The target was the receptor-binding domain of mouse ephrin-A1, a ligand of Eph receptors. Its site combined a largely polar stretch of strands and charged loop residues with an adjoining hydrophobic loop.

Target sequence: ADRHIVFWNSSNPKFREEDYTVHVQLNDYLDIICPHYEDDSVADAAMERYTLYMVEHQEYVACQPQSKDQVRWNCNRPSAKHGPEKLSEKFQRFTPFILGKEFKEGHSYYYISKPIYHQESQCLKLKVTVNGKITHNPQAHVNP

Starting minibinder, 83 residues: QLSPEEKARLEAQLEKVYAYFGSQLYNNLQLMVQRGLSPEEMEQSVRIFLAEFDMPPLEEFLEENGMTAQEFFRMVKKAFEAQ

This is the structural model for those sequences.
Amino acid sequence: ADRHIVFWNSSNPKFREEDYTVHVQLNDYLDIICPHYEDDSVADAAMERYTLYMVEHQEYVACQPQSKDQVRWNCNRPSAKHGPEKLSEKFQRFTPFILGKEFKEGHSYYYISKPIYHQESQCLKLKVTVNGKITHNPQAHVNP
Amino acid sequence: QLSPEEKARLEAQLEKVYAYFGSQLYNNLQLMVQRGLSPEEMEQSVRIFLAEFDMPPLEEFLEENGMTAQEFFRMVKKAFEAQ
């Protein structure tokens, strides 16, 4: 299983692409690295903090979550002593974990964020595609 | 409704949780409380999460802090509700 890393901050140029996409295999991990500041040159009110949501495609396009139930993580400790917050997703097909998500090969999943206190006009959003076999044949999905 | 002293104690306890378990479990606990899970439901979910990830052992943390699991999850729920 591989680990994929995304630095979730406005200075990451990948977020300026139309469809920043990470491709994973089933059972891979995605590590989201939250904003972190080690020196005092950045005012606390200017430090980036985000609520991250896992959303459907429509909400991803609009950069607008529908409810608090879509909150996946919070990036809210930009000065943590032990380094940046790291939040991981495991792209497993099945999980008994109540906050866990289940992922299917050949499907895409969407994350967006909203700033907590700072001002941010850029929508930081990410598409994750779980690689796998998809055929353009309805009968090929008989046993999903 | 909680005194300033009680809020400070609960926040200090949450800082220990963060330091020991890291940001992901801390976030998961916060989300479980936001979704209204009982302490018993939180314990069940956390034990599943710990089994799925390489996490520090819960029982060692409980022993070092003189708590039962039941006391711990009740404290965590109360602490996040006070925020």
């Amino acid at each position: 299983a591989d680990r994929h890393i995304v630095f979730w901050n406005s200075s990451n140029p990948k977020f300026r692409e139309e469809d920043y996409t990470v491709h994973v295999q089933l059972n891979d991990y995605l590590d989201i690295i939250c904003p972190h500041y080690e020196d005092d040159s950045v005012a606390d009110a200017a430090m980036e903090r985000y609520t991250l949501y896992m959303v459907e495609h429509q909400e991803y396009v609009a950069c607008q979550p529908q409810s608090k139930d879509q909150v996946r993580w919070n990036c809210n400790r930009p000065s943590a002593k032990h380094g940046p917050e790291k939040l991981s997703e495991k792209f497993q097909r099945f999980t008994p974990f109540i906050l866990g998500k289940e992922f299917k090969e050949g499907h895409s999943y969407y994350y967006i964020s909203k700033p907590i206190y700072h001002q941010e006009s850029q929508c930081l959003k990410l598409k994750v595609t779980v690689n796998g076999k998809i055929t353009h044949n309805p009968q090929a999905h008989v046993n999903p | 409704q909680l005194s300033p002293e009680e809020k400070a104690r609960l926040e200090a306890q949450l800082e220990k949780v963060y330091a020991y378990f890291g940001s992901q479990l801390y976030n998961n606990l916060q989300l479980m409380v936001q979704r209204g899970l009982s302490p018993e439901e939180m314990e069940q979910s956390v034990r599943i999460f710990l089994a799925e990830f390489d996490m520090p052992p819960l029982e060692e943390f409980l022993e070092e802090n003189g708590m039962t699991a039941q006391e711990f999850f009740r404290m965590v729920k109360k602490a996040f509700e006070a925020q």

Initially, binder helix 1 met target R77, helix 2 ran from target E85, L87 and N74 to L99, and helix 3 lay against target P96, F97 and Y29. All structures were computed, and every statement about binding is a prediction from a modelled interface rather than a measurement. Each variant was made from, and compared with, the best design so far, termed the incumbent. Mutations always refer to the binder.

## Variant 1: E15Y

The E15Y variant was predicted to bind less tightly than the incumbent. In helix 1, glutamate had formed a salt bridge with target R77, whereas tyrosine offered a neutral hydrogen bond. Binder S23 also lost its contacts with target E85 and the K86 backbone. Removing the charge pair plausibly contributed to the decline.

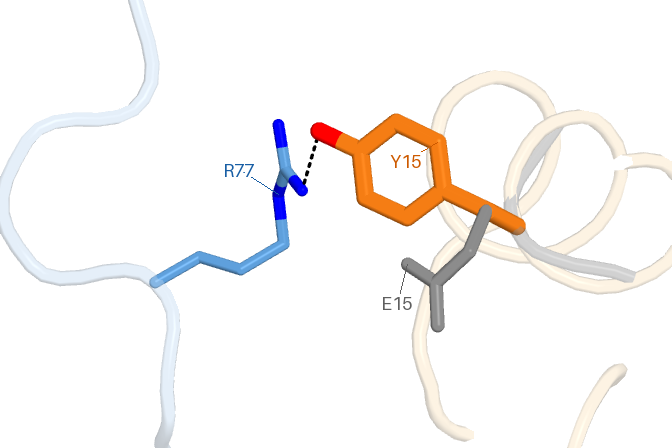
E15Y and target R77, with the old binder laid onto the new pose (old side chain gray, new orange, target residues blue). Here and below, any dashes link polar atoms that lie close in one sampled model; a bond that most other predictions lack is treated as absent in the text.

## Variant 2: Q24L/L31M/M32Y

For Q24L/L31M/M32Y, modelled binding was far weaker than the incumbent's. These helix 2 positions had spanned the site: Q24 hydrogen-bonded to the target S88 backbone, L31 touched target V71 and R72, and M32 lay against target F97 and L99. The variant could not be placed reliably, so its contacts could not identify the responsible mutation.

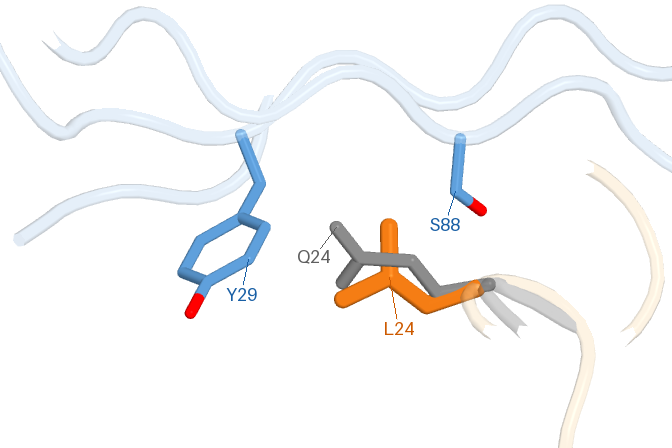
Q24L with target Y29 and S88, the old binder superposed on the new pose.

## Variant 3: N28I

No effect on affinity was expected from N28I. Asparagine in helix 2 had rested against target L99, and isoleucine met F97 instead, while binder L37 lost contact with target I98. The added hydrophobicity apparently redistributed packing along the loop without improving it, and the incumbent was retained.

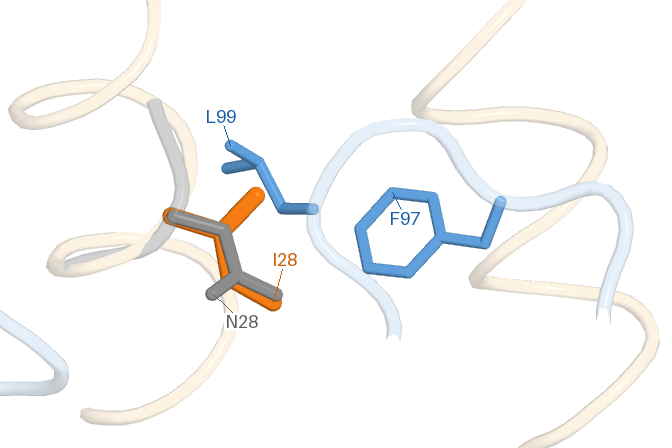
N28I with target F97 and L99.

## Variant 4: Y20E/N27Q

The Y20E/N27Q variant was predicted to bind far more tightly and became the incumbent. Position 20, in helix 1, had no persistent target contact before or after. In helix 2, the longer Q27 kept the packing and backbone hydrogen bond with target N74 but no longer touched L87. Binder S23 exchanged its hydrogen bond to the target K86 backbone for one to E85, and binder L31 moved from target V71 to L99. Helix 2 may have seated better, but neither mutation could be credited alone.

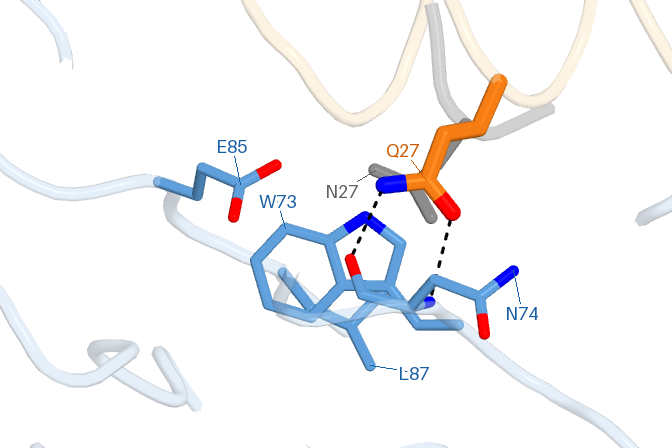
N27Q with target W73, N74, E85 and L87.

## Variant 5: L31V/R35F/L37M

Computed binding of L31V/R35F/L37M was on par with that of the incumbent, which was kept. In helix 2, V31 preserved contact with target L99, and F35 packed against that leucine where arginine had only grazed it. M37, in the following loop, still met target I98. This hydrophobic edge seemed to accept the nonpolar replacements without net benefit.

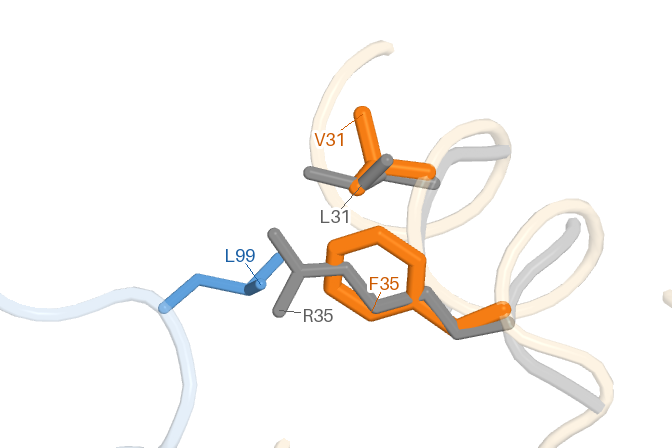
L31V and R35F with target L99.

## Variant 6: S23R/Q24D

The predicted effect of S23R/Q24D on affinity was strongly detrimental. In helix 2, S23 had hydrogen-bonded to target E85 and Q24 to the target S88 backbone. Although arginine could in principle pair with E85, no reliable binding arrangement emerged. Its bulk, or aspartate's shorter reach and charge, may have disrupted these bonds.

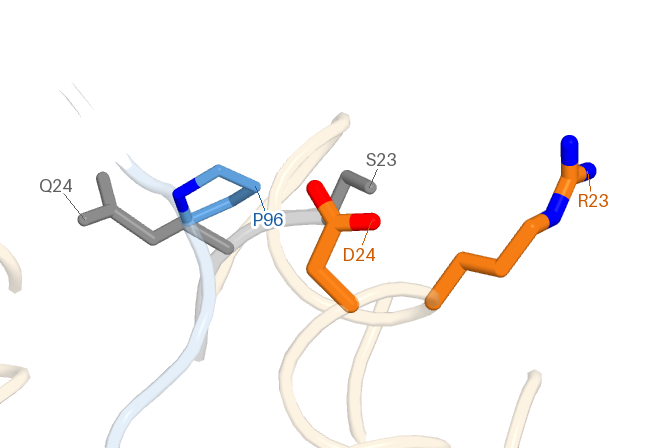
S23R and Q24D with target P96, the old binder superposed on the new pose.

## Variant 7: Y26E/E52M

The Y26E/E52M variant was predicted to bind about as tightly as the incumbent and was not adopted. In helix 2, E26 formed a salt bridge with target R77, which tyrosine had scarcely reached, while binder E15 switched from R77 to target K81. In helix 3, M52 traded hydrogen bonds with target Q92 and T95 for packing against K90 and F97. Gains and losses may have cancelled.

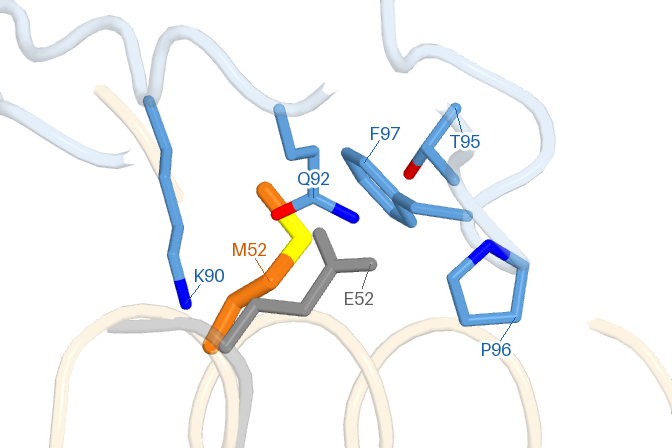
E52M with target K90, Q92, T95, P96 and F97.

## Variant 8: E15Q/S23D/S45E

With E15Q/S23D/S45E, modelled binding was much weaker than the incumbent's. Q15 lost the salt bridge to target R77, and D23 placed a negative charge beside target E85, where serine had made a hydrogen bond. In helix 3, E45 kept contact with target F97 and added packing and a backbone hydrogen bond with I98. The electrostatic penalties probably outweighed that addition, although this variant did not separate them.

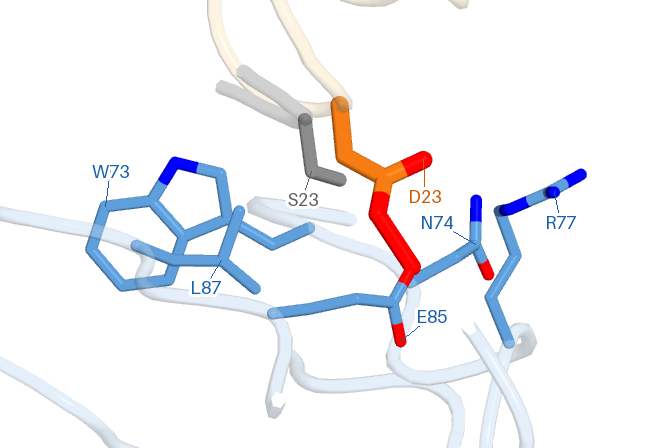
S23D with target W73, N74, R77, E85 and L87.

## Variant 9: Q27M

The expected effect of Q27M on affinity was strongly detrimental. Methionine lay against target W73 and N74, but glutamine's hydrogen bond to the N74 backbone disappeared. So did the bond from binder S23 to target E85 and the contact of binder L31 with target L99. Nonpolar packing appeared to be a poor substitute for the amide.

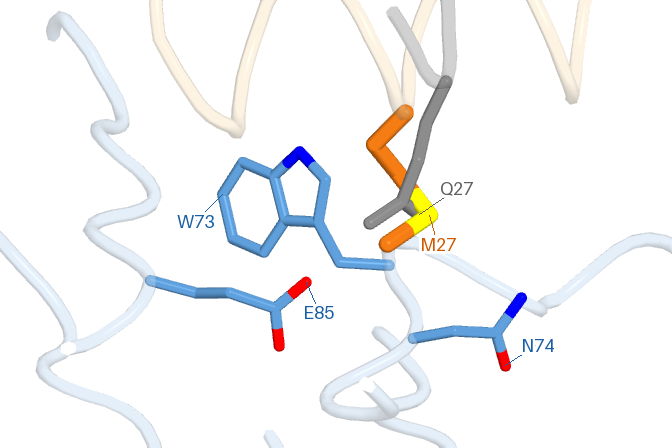
Q27M with target W73, N74 and E85.

## Variant 10: S23I/R35W

The S23I/R35W variant was predicted to bind far less tightly than the incumbent. Isoleucine removed the hydroxyl suited to bonding with target E85, while tryptophan replaced an arginine that only brushed target L99. The modelled complex was too uncertain to assign new contacts, leaving the branched side chain at 23 a plausible but unproven cause.

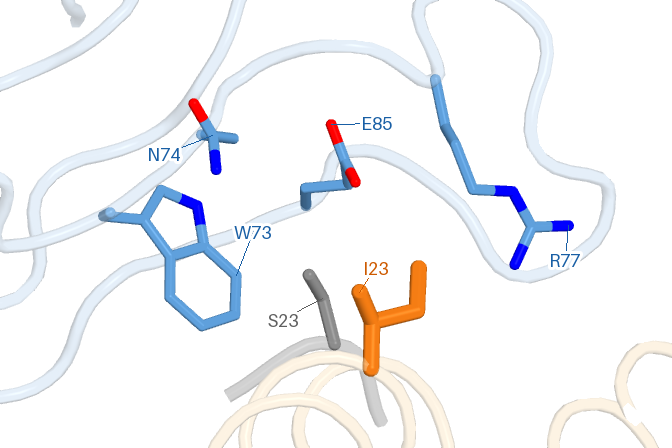
S23I with target W73, N74, R77 and E85.

## Variant 11: S23D

For S23D alone, computed binding was far weaker than the incumbent's. Aspartate gained hydrogen bonds to target H82 and the K86 backbone, but replaced serine's bond to E85 with a close approach of like charges. Repulsion probably dominated. This mutation was thus sufficient for a large loss like that of variant 8.

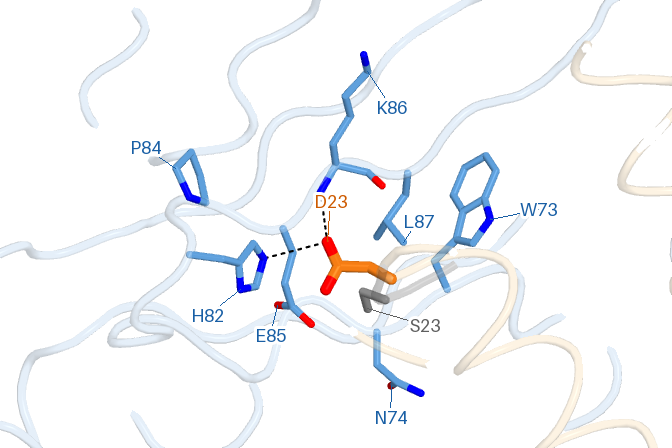
S23D with nearby target residues, including H82, E85 and K86.

## Variant 12: R35Y/F49W

The modelled effect of R35Y/F49W on affinity was detrimental. Y35 made fuller contact with target L99 than arginine had, and W49, in helix 3, rested on target F97 as phenylalanine had. The contacts did not explain the decline, but the larger aromatic surface brought no net advantage.

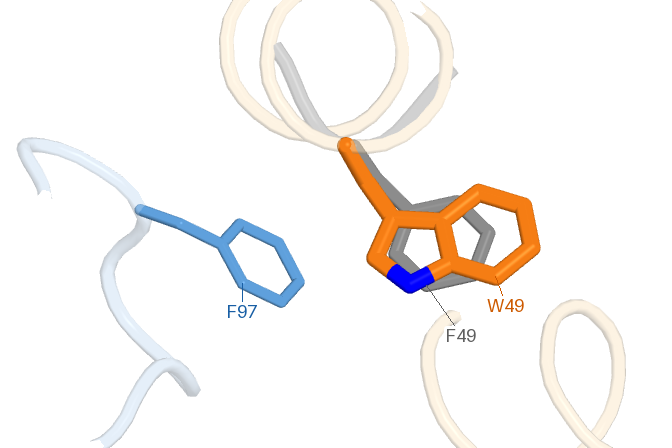
F49W with target F97.

## Variant 13: S23G/M32V/E52Q

The S23G/M32V/E52Q variant was predicted to bind much less tightly than the incumbent. Glycine lost the hydrogen bond to target E85, the shorter V32 retained target L99 but not F97, and Q52 lost the bonds to target Q92 and T95 while touching K90. Binder F49 also parted from F97. Both polar and hydrophobic contacts suffered, so no single cause could be assigned.

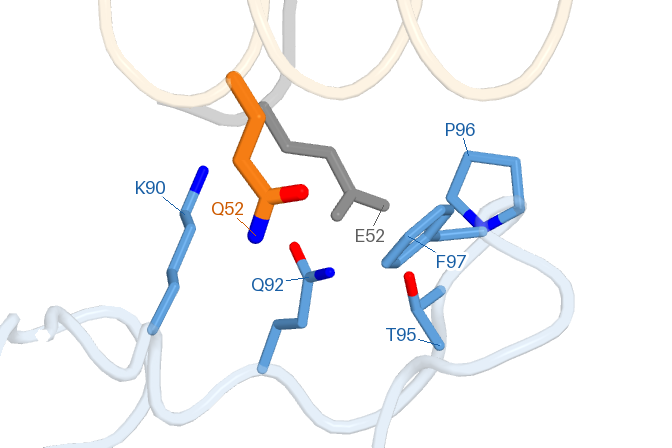
E52Q with target K90, Q92, T95, P96 and F97.

## Variant 14: L37Y

Modelled binding of L37Y was far weaker than the incumbent's. Tyrosine at this loop position touched target I98, as leucine had, but binder M32 lost contact with target F97, and helix 1 gained contacts with target H82. The ring may have shifted the binder, though these changes did not readily explain so large a loss.

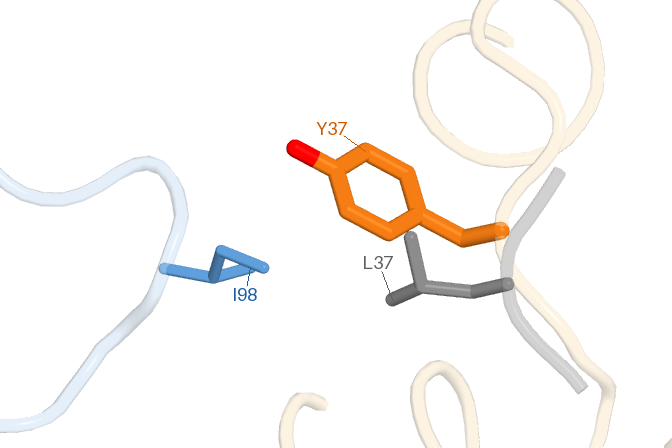
L37Y with target I98.

## Variant 15: Q13E/Q27N/F53E

The computed effect of Q13E/Q27N/F53E on affinity was strongly detrimental. Position 13, in helix 1, remained without stable contact. N27 kept the bond to the target N74 backbone, but the contacts of binder S23 and L31 gained in variant 4 were lost. In helix 3, E53 gave up phenylalanine's packing against target Y29, S88, E89 and K90. Either the shorter amide or the lost nonpolar surface could have contributed.

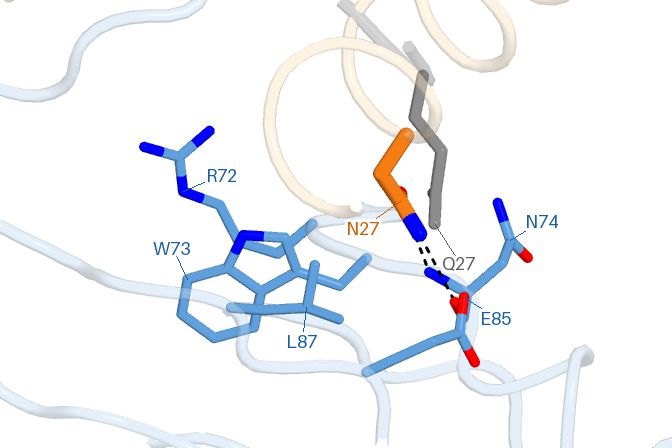
Q27N with target R72, W73, N74, E85 and L87.

## Variant 16: S45Q

The S45Q variant was predicted to bind slightly more tightly and became the incumbent. Serine had touched only target F97, whereas glutamine also reached I98 and hydrogen-bonded to its backbone. A longer polar side chain seemed to suit this loop. Glutamate had made the same contacts in variant 8, where the accompanying mutations could have masked any benefit.

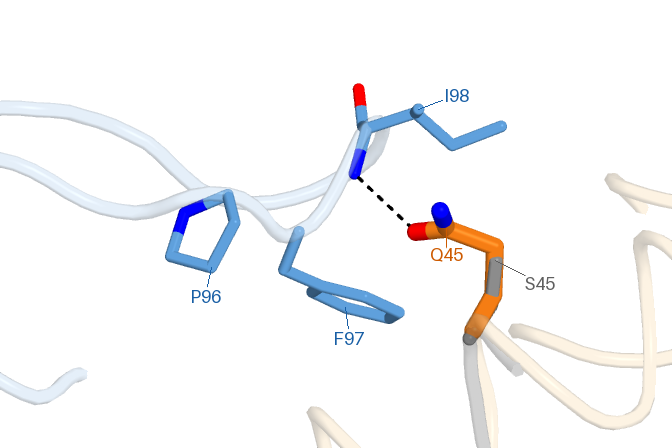
S45Q with target P96, F97 and I98.

## Variant 17: Q30E/F53M/D54G

For Q30E/F53M/D54G, modelled binding was slightly stronger than the incumbent's, and all three mutations were carried forward. Position 30, in helix 2, had no lasting target contact in either form. M53 retained target Y29 but relinquished S88, E89 and K90, while loop residue G54 came into marginal contact with Y29. These contacts did not account for the gain.

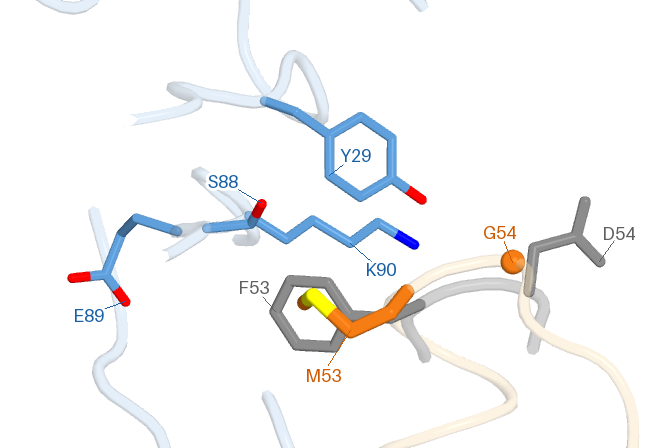
F53M and D54G with target Y29, S88, E89 and K90.

## Variant 18: Q24V

The predicted effect of Q24V on affinity was detrimental. Valine still lay against target L87 but lost glutamine's packing with S88 and the hydrogen bond to its backbone. A short nonpolar side chain cannot supply that bond, and new contacts elsewhere apparently did not compensate.

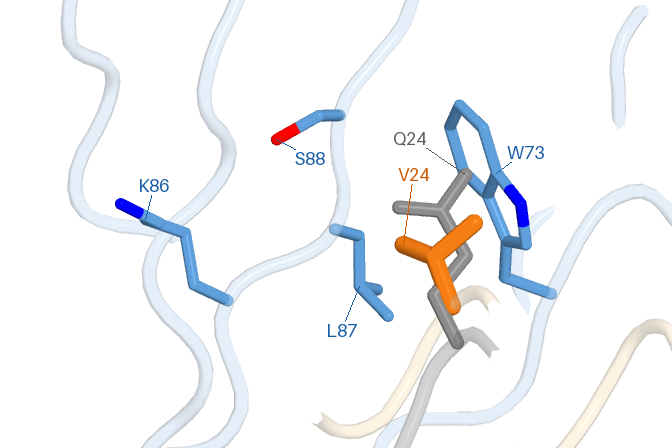
Q24V with target W73, K86, L87 and S88.

## Resulting design and target preferences

The best design was variant 17, carrying Y20E/N27Q/Q30E/S45Q/F53M/D54G. Its interface was confidently modelled, and it was predicted to bind far more tightly than the starting design.

Final sequence: QLSPEEKARLEAQLEKVYAEFGSQLYQNLELMVQRGLSPEEMEQQVRIFLAEMGMPPLEEFLEENGMTAQEFFRMVKKAFEAQ

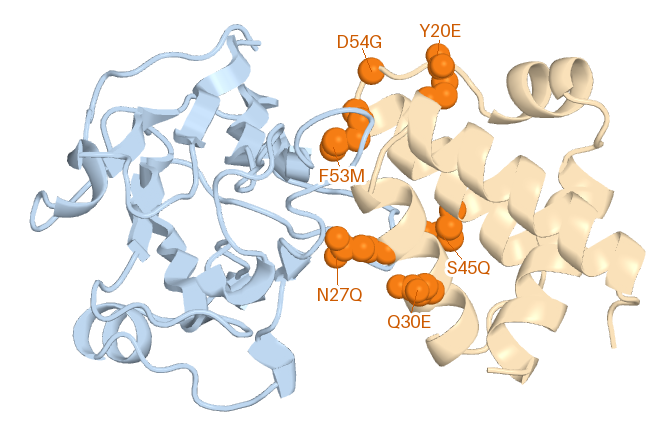
The final complex, with the target pale blue, the binder pale orange and side chains that differ from the start as orange spheres.

At the polar part of the site, the predictions favored neutral hydrogen-bonding side chains on binder helix 2: serine at 23 for target E85, and glutamines at 24 and 27 for the target S88 and N74 backbones. The largest gain came from Q27 together with E20. They also favored glutamate at binder position 15, within reach of target R77 or K81.

At the target's P96–L99 loop, the favored design used nonpolar binder residues L31, I48 and F49, with Q45 reaching the I98 backbone. Binder E52 bonded to target Q92 and T95, although methionine was tolerated there alongside Y26E, and either phenylalanine or methionine at 53 covered target Y29. The predictions disfavored a negative charge at binder position 23, nonpolar replacements at 24 or 27, and tyrosine at 15 or 37. Other replacements at 23, tryptophan at 49 and glutamate at 53 also warranted caution, though they fared poorly in combinations and were never tested alone.